The binder covers a surface of mixed character on the gamma-butyrobetaine hydroxylase-like N-terminal domain-containing protein from Roseobacteraceae. Strands of the target present small hydrophobic side chains along with an asparagine and a histidine, while neighbouring loops and helices add charged groups. All structures and effects on binding described here come from modelling, and none is an experimental result.

Target sequence: MIDCLSATPDCRALIVEWKDGATSQLPAAMLRREARDAYSTRARIDHGEIKVADGLTITNLVQVGAAGVNVHFSDGHDRAVYPFVYLRELSDQYGNQLTTAAPQQRAG

Starting sequence of the 63-residue minibinder: MSKREMRRALRKFIRELRKYFPKKDVDYAEDIIDTMIDNPGFSEKDFYDLMKQQYEKLLAAQQ

Predicted structure:
């Protein structure tokens, strides 16, 4: 499903290279806000939202089997896990918000 | 394998790991696997491969 996972040089976004040739760029702040691990779920229950630090960066990417990635953030959060199916969903949602006017090779 | 069966197997696996590895490291492994179980498309093969992956990481960290 995914060929490669990496971070942008400034570590502020995750780059996903899909097997179908598409590429997605997902901001670290958005990923942190959308994290579905138990700690993030608890934070939403307790505080209504995930508070994201200004200038949040990705500090590590850890492969989770064949179907997911664990993303570590500069705020110290290391429990965020994103199944690749979920990354695709986030990519579609975020892409629609940013680049609805000029999709390029995405039509494939 | 159902998500309930996976979660039961995970609890048994974590209980055994906690006998030999630091609680913080085992809790991390549990959280990783637990999140993947709840998401669509996570297969039985993915589950066992992930358990093995986490076990190997724990062994490597122990020296």
């Amino acid at each position: 499903m995914i060929d490669c996972l990496s971070a942008t040089p400034d570590c502020r976004a995750l780059i996903v290279e899909w097997k179908d040739g598409a590429t997605s760029q997902l901001p670290a702040a958005m990923l942190r806000r959308e994290a579905r691990d138990a700690y993030s779920t608890r934070a939403r229950i307790d505080h209504g939202e995930i508070k994201v630090a200004d200038g949040l960066t990705i500090t590590n990417l850890v492969q989770v089997g064949a179907a997911g990635v664990n993303v570590h953030f500069s705020d110290g959060h290391d429990r965020a896990v994103y199944p690749f199916v979920y990354l695709r969903e986030l990519s579609d949602q975020y892409g629609n918000q940013l680049t609805t006017a000029a999709p390029q090779q995405r039509a494939g | 394998m159902s998500k309930r069966e996976m979660r039961r197997a995970l609890r048994k696996f974590i209980r055994e790991l906690r006998k030999y590895f630091p609680k913080k490291d085992v809790d991390y492994a549990e959280d990783i696997i637990d999140t993947m179980i709840d998401n669509p498309g996570f297969s039985e093969k993915d589950f066992y491969d992930l358990m093995k992956q986490q076990y190997e990481k724990l062994l490597a960290a122990q020296q």

The binder meets the target mainly through its second helix. Its Y28 hydrogen-bonds to target N70 and H72 and rests against D78 and R79, and its D31 forms a salt bridge with R79. Binder I32, T35 and M36 together cover a patch around target V64 and V81. In the following loop, binder N39 lies against target P83. From the third helix, L50 touches target V64 and Q53 hydrogen-bonds to the backbone of target G65. Each mutant is compared with the parent sequence, meaning the best design up to that point.

The first mutant changes Y to V at position 28, and the predicted effect is negative. The tyrosine reaches target N70, H72, D78 and R79, whereas with valine the model cannot place the binder reliably. A short, branched side chain with no hydroxyl probably cannot span this polar pocket.

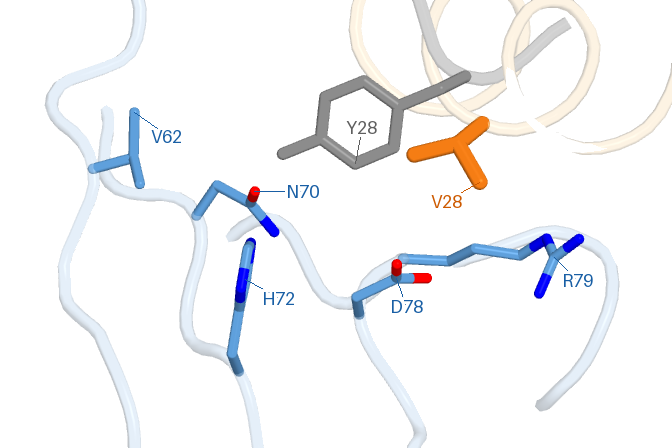
Y to V at position 28 beside target V62, N70, H72, D78 and R79, with the old side chain in gray, the new one in orange and target residues in blue. Each close-up shows one of several predicted models, with close polar atoms joined by dashes; the description keeps to bonds found in a majority of the models.

Changing K to D at position 23 has a neutral predicted effect. Neither residue, in the second helix, keeps contact with the target, which may be why the charge reversal is tolerated. Binder M36 loses its contact with target A67 at no evident cost. The parent sequence stays.

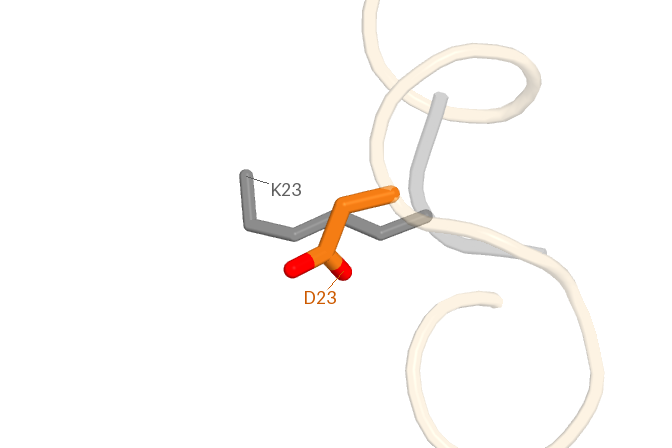
K to D at position 23, with no target residue near enough to be drawn.

For A to M at position 9, the predicted effect is negative. This site in the first helix is off the interface before and after, so contacts do not explain the loss. The larger side chain might fit poorly within the binder's own fold.

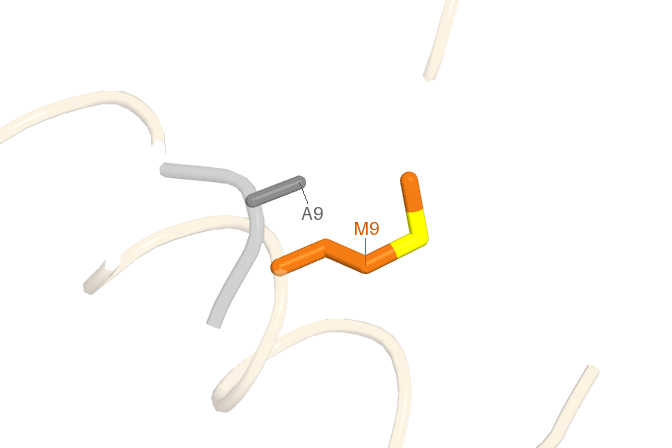
A to M at position 9, with no target residue in drawing range.

Two changes come together next, P to S at position 22 and D to E at position 46, and their predicted effect is positive. Loop position 22 stays away from the target. In the third helix, D46 has no lasting contact, but the longer E46 just grazes target A67, and binder T35 now also rests against target R36. The extra reach may help, though neither change is tested alone. Both enter the parent sequence.

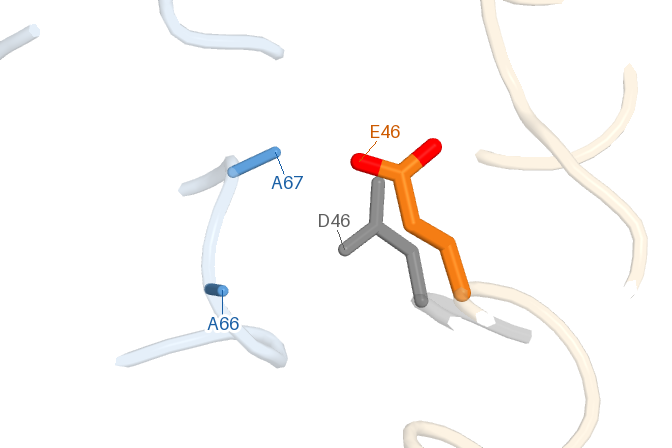
D to E at position 46, near target A66 and A67.

Pairing Y to K at position 28 with D to N at position 31 gives a strongly negative predicted effect. No dependable binding arrangement emerges. Lysine lacks the ring and hydroxyl that meet target N70, H72, D78 and R79, and neutral asparagine cannot form the salt bridge to R79. Either loss could contribute.

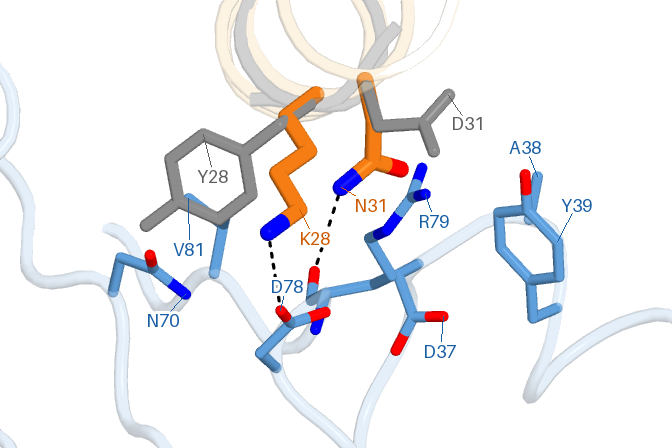
Y to K at position 28 and D to N at position 31, among target D37, A38, Y39, N70, D78, R79 and V81.

With L to V at position 50, the predicted effect is positive. Both side chains sit against target V64, but in the mutant, binder Q53 also touches V64 and gains a hydrogen bond to the backbone of target Q63. The smaller residue plausibly lets the third helix settle closer to the target strand. V50 is carried forward.

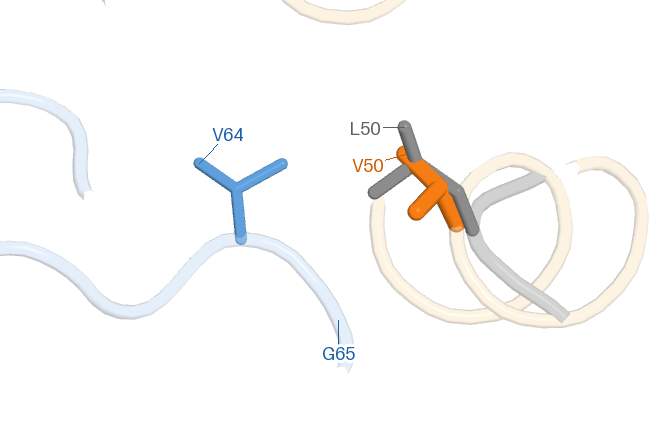
L to V at position 50, next to target V64 and G65.

The predicted effect of Y to I at position 28 is strongly negative. Isoleucine still touches target R79 but gives up the hydrogen bonds to N70 and H72 and the contact with D78. Binder I32 also loses target N70, while binder D31 comes close to target D37 and the backbone of A38. As with valine, hydrophobic bulk seems a poor substitute for a ring with a polar tip.

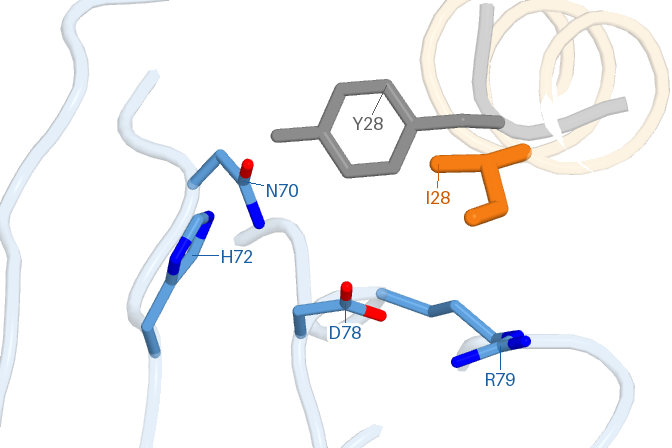
Y to I at position 28, with target N70, H72, D78 and R79.

N to G at position 39 is predicted to be neutral. The asparagine leans on target P83, which glycine only brushes. Binder Y28 gains a hydrogen bond to the backbone of target D78, while binder D31 approaches the like-charged target D37. These shifts may cancel out, and the change is not kept.

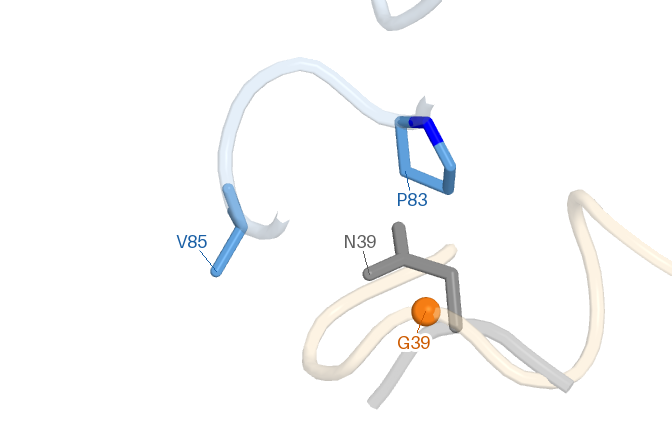
N to G at position 39, near target P83 and V85.

A mutant with F to L at position 47 and Y to M at position 48 has a negative predicted effect. Neither third-helix site holds a contact with the target in either version, yet the binder shifts. Its M36 loses target A67, G68 and V81, while its D31 and T35 pick up target Y39 and D37, respectively. One or both aromatic residues may support the fold that keeps M36 in place.

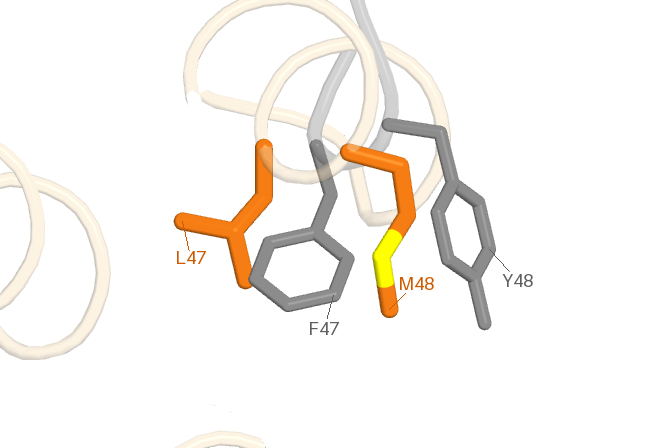
F to L at position 47 and Y to M at position 48, with no target residue close enough to show.

When Y to N at position 28 joins D to Q at position 31, the predicted effect is strongly negative. The model finds no convincing complex. Asparagine can form hydrogen bonds but is probably too short to reach target N70 and H72 as tyrosine does, and glutamine has no charge to pair with target R79.

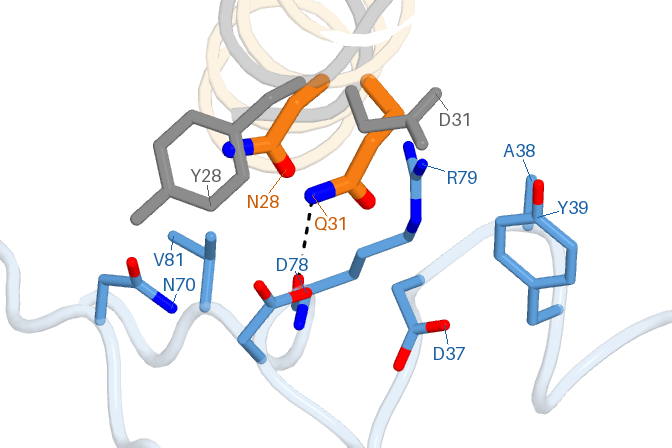
Y to N at position 28 and D to Q at position 31, with target D37, A38, Y39, N70, D78, R79 and V81.

The next mutant carries Y to D at position 28 and N to D at position 39, with a strongly negative predicted effect. Binder D28 forms a salt bridge with target R79, but the hydrogen bonds to N70 and H72 disappear, as does the contact between binder I32 and N70. Binder D39 rests on target P83 just as the asparagine does. The lost tyrosine is the likelier cause, although the added negative charge at position 39 may share in it.

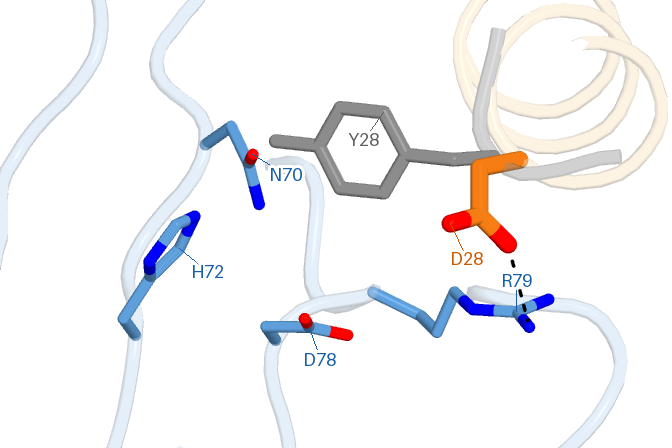
Y to D at position 28, facing target N70, H72, D78 and R79.

Y to W at position 28 together with V to Y at position 50 has a strongly negative predicted effect. The binder's placement becomes uncertain. Tryptophan is aromatic, but it is wider than tyrosine and lacks the hydroxyl to offer target N70 and H72. A tyrosine at position 50 may also crowd target V64, where valine fits. The two effects cannot be separated.

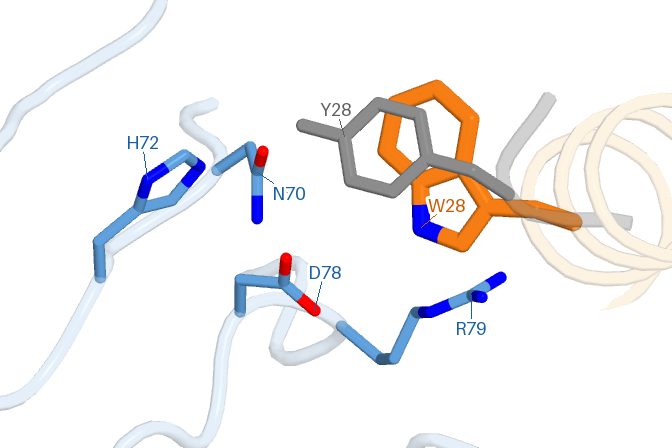
Y to W at position 28, beside target N70, H72, D78 and R79.

For Y to W at position 28 combined with D to N at position 31, the predicted effect is again strongly negative. V50 is intact this time, and there is still no trustworthy complex. This suggests that an aromatic ring at position 28 is not enough, but the loss of the charge that pairs with target R79 clouds the comparison.

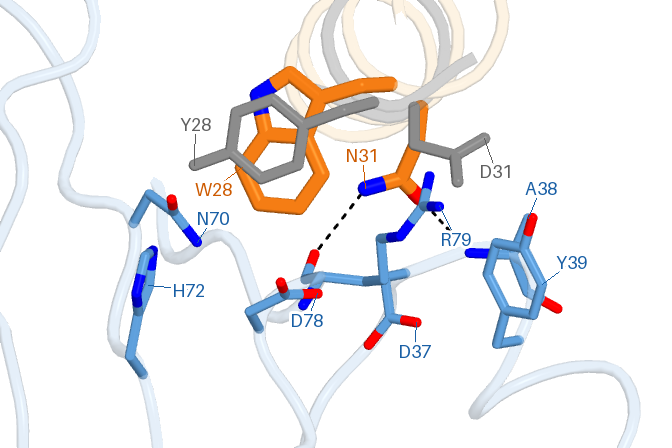
Y to W at position 28 and D to N at position 31, among target D37, A38, Y39, N70, H72, D78 and R79.

D to E at position 34 comes out neutral in the prediction. The change preserves the charge at a second-helix site where neither side chain engages the target, and the parent sequence remains as it is.

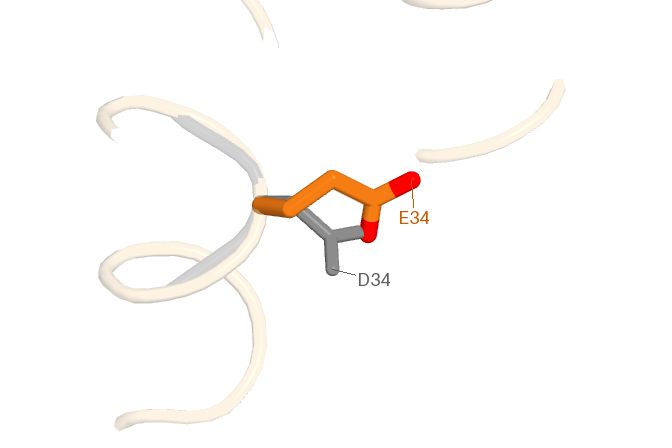
D to E at position 34, with no target residue near enough to appear.

Combining N to G at position 39 with S to T at position 43 gives a positive predicted effect. Glycine again only skims target P83, and loop position 43 has no lasting contact with either residue. Binder Y28 gains the hydrogen bond to the backbone of target D78, and binder D31 gains one to the backbone of target A38, despite nearing D37. Since glycine alone is neutral in the same parent sequence, the gain appears to need T43, alone or with G39, perhaps through the shape of the loop. Both changes are kept.

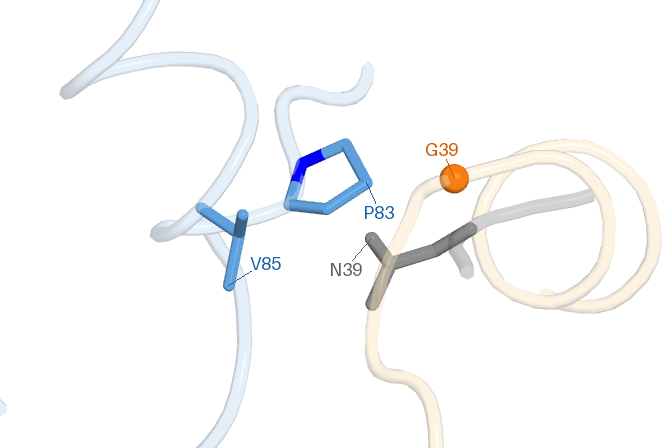
N to G at position 39, with target P83 and V85.

With D to E at position 31 and P to K at position 40, the predicted effect is strongly negative. E31 keeps the salt bridge to target R79 and the hydrogen bond to the backbone of A38, but no longer nestles against D37 and A38. Binder P40 rests on target V85, whereas lysine makes only glancing contact with V85 and E89. A looser fit at position 31 or the loss of a rigid proline in the loop could each be responsible.

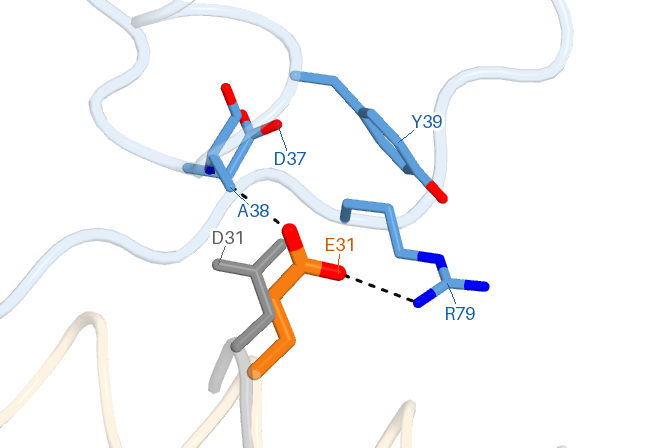
D to E at position 31, near target D37, A38, Y39 and R79.

Changing V back to L at position 50 has a strongly negative predicted effect. Leucine still touches target V64, but binder Q53 loses V64 and binder E46 loses target A67. A new hydrogen bond from binder K57 to the backbone of target Q63 does not make up for this. The result agrees with the earlier inference that the longer side chain holds the third helix away from the target.

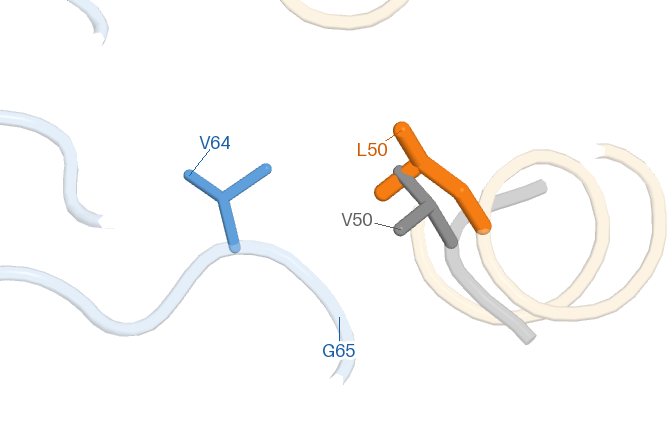
V to L at position 50, beside target V64 and G65.

D to E at position 34, now in the parent sequence containing G39 and T43, has a positive predicted effect. Neither residue has a lasting contact with the target, so the interface offers no explanation. Glutamate generally suits helices better than aspartate, but the same change is neutral in the earlier parent sequence, so any benefit may depend on context. E34 is carried forward.

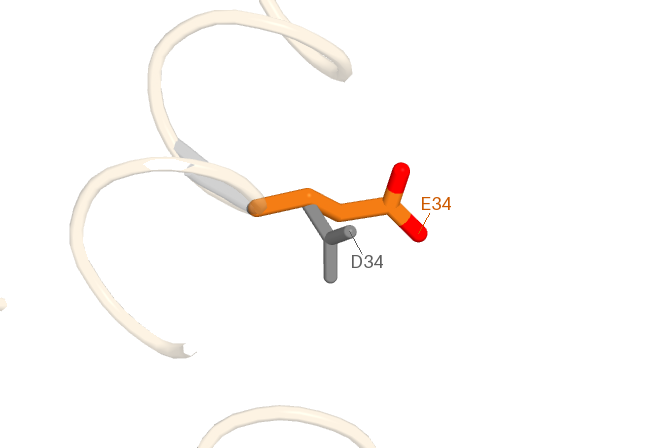
D to E at position 34, shown with no target residue in range.

For K to I at position 57, the predicted effect is strongly negative. The lysine in the third helix only grazes target V62. In the mutant the binder moves, and isoleucine lies against target R36 instead. A hydrophobic residue at this edge may favor a different, poorer placement.

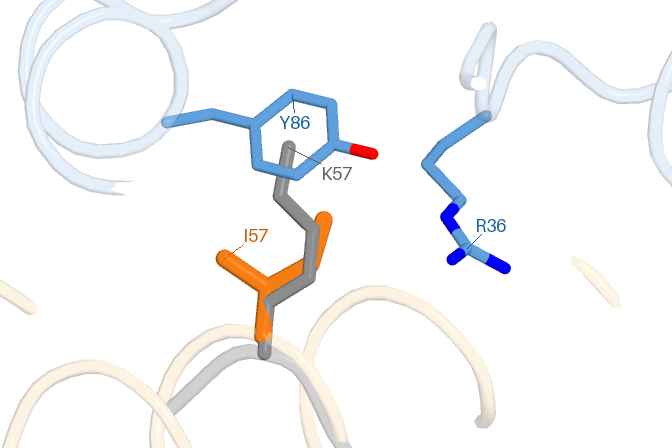
K to I at position 57, with the old binder laid onto the new pose and target R36 and Y86 drawn.

The best design carries S22, E34, G39, T43, E46 and V50. Its predicted effect relative to the start is strongly positive, and the model is confident in its interface.

Final sequence: MSKREMRRALRKFIRELRKYFSKKDVDYAEDIIETMIDGPGFTEKEFYDVMKQQYEKLLAAQQ

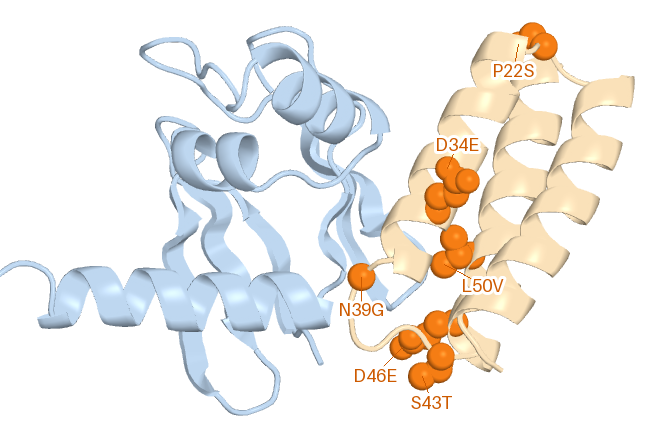
The whole final complex, with the target in pale blue, the binder in pale orange and side chains that differ from the start as orange spheres.

Against this target, the predictions favor above all a tyrosine at binder position 28, with its ring against target D78 and R79 and hydrogen bonds to N70, H72 and the backbone of D78. Every mutant that replaces it fares worse, though only valine and isoleucine are tested alone. Aspartate at position 31 suits target R79 and the backbone of A38, with the caveat that it is only ever changed alongside another residue.

Binder I32, T35 and M36 supply largely nonpolar cover for the patch around target V64 and V81, although they are never varied. In the loop, P40 lies on target V85 and Y86 and F42 on A67, and G39 with T43 is favored as a pair. The third helix does best with a compact valine at position 50, which leaves E46 against target A67 and Q53 against V64 and the backbone of Q63 and G65. The predictions argue against replacing Y28, adding bulk at position 50 or putting isoleucine at position 57. They also caution against enlarging A9 or replacing F47 and Y48 together, even though these binder residues lie off the interface.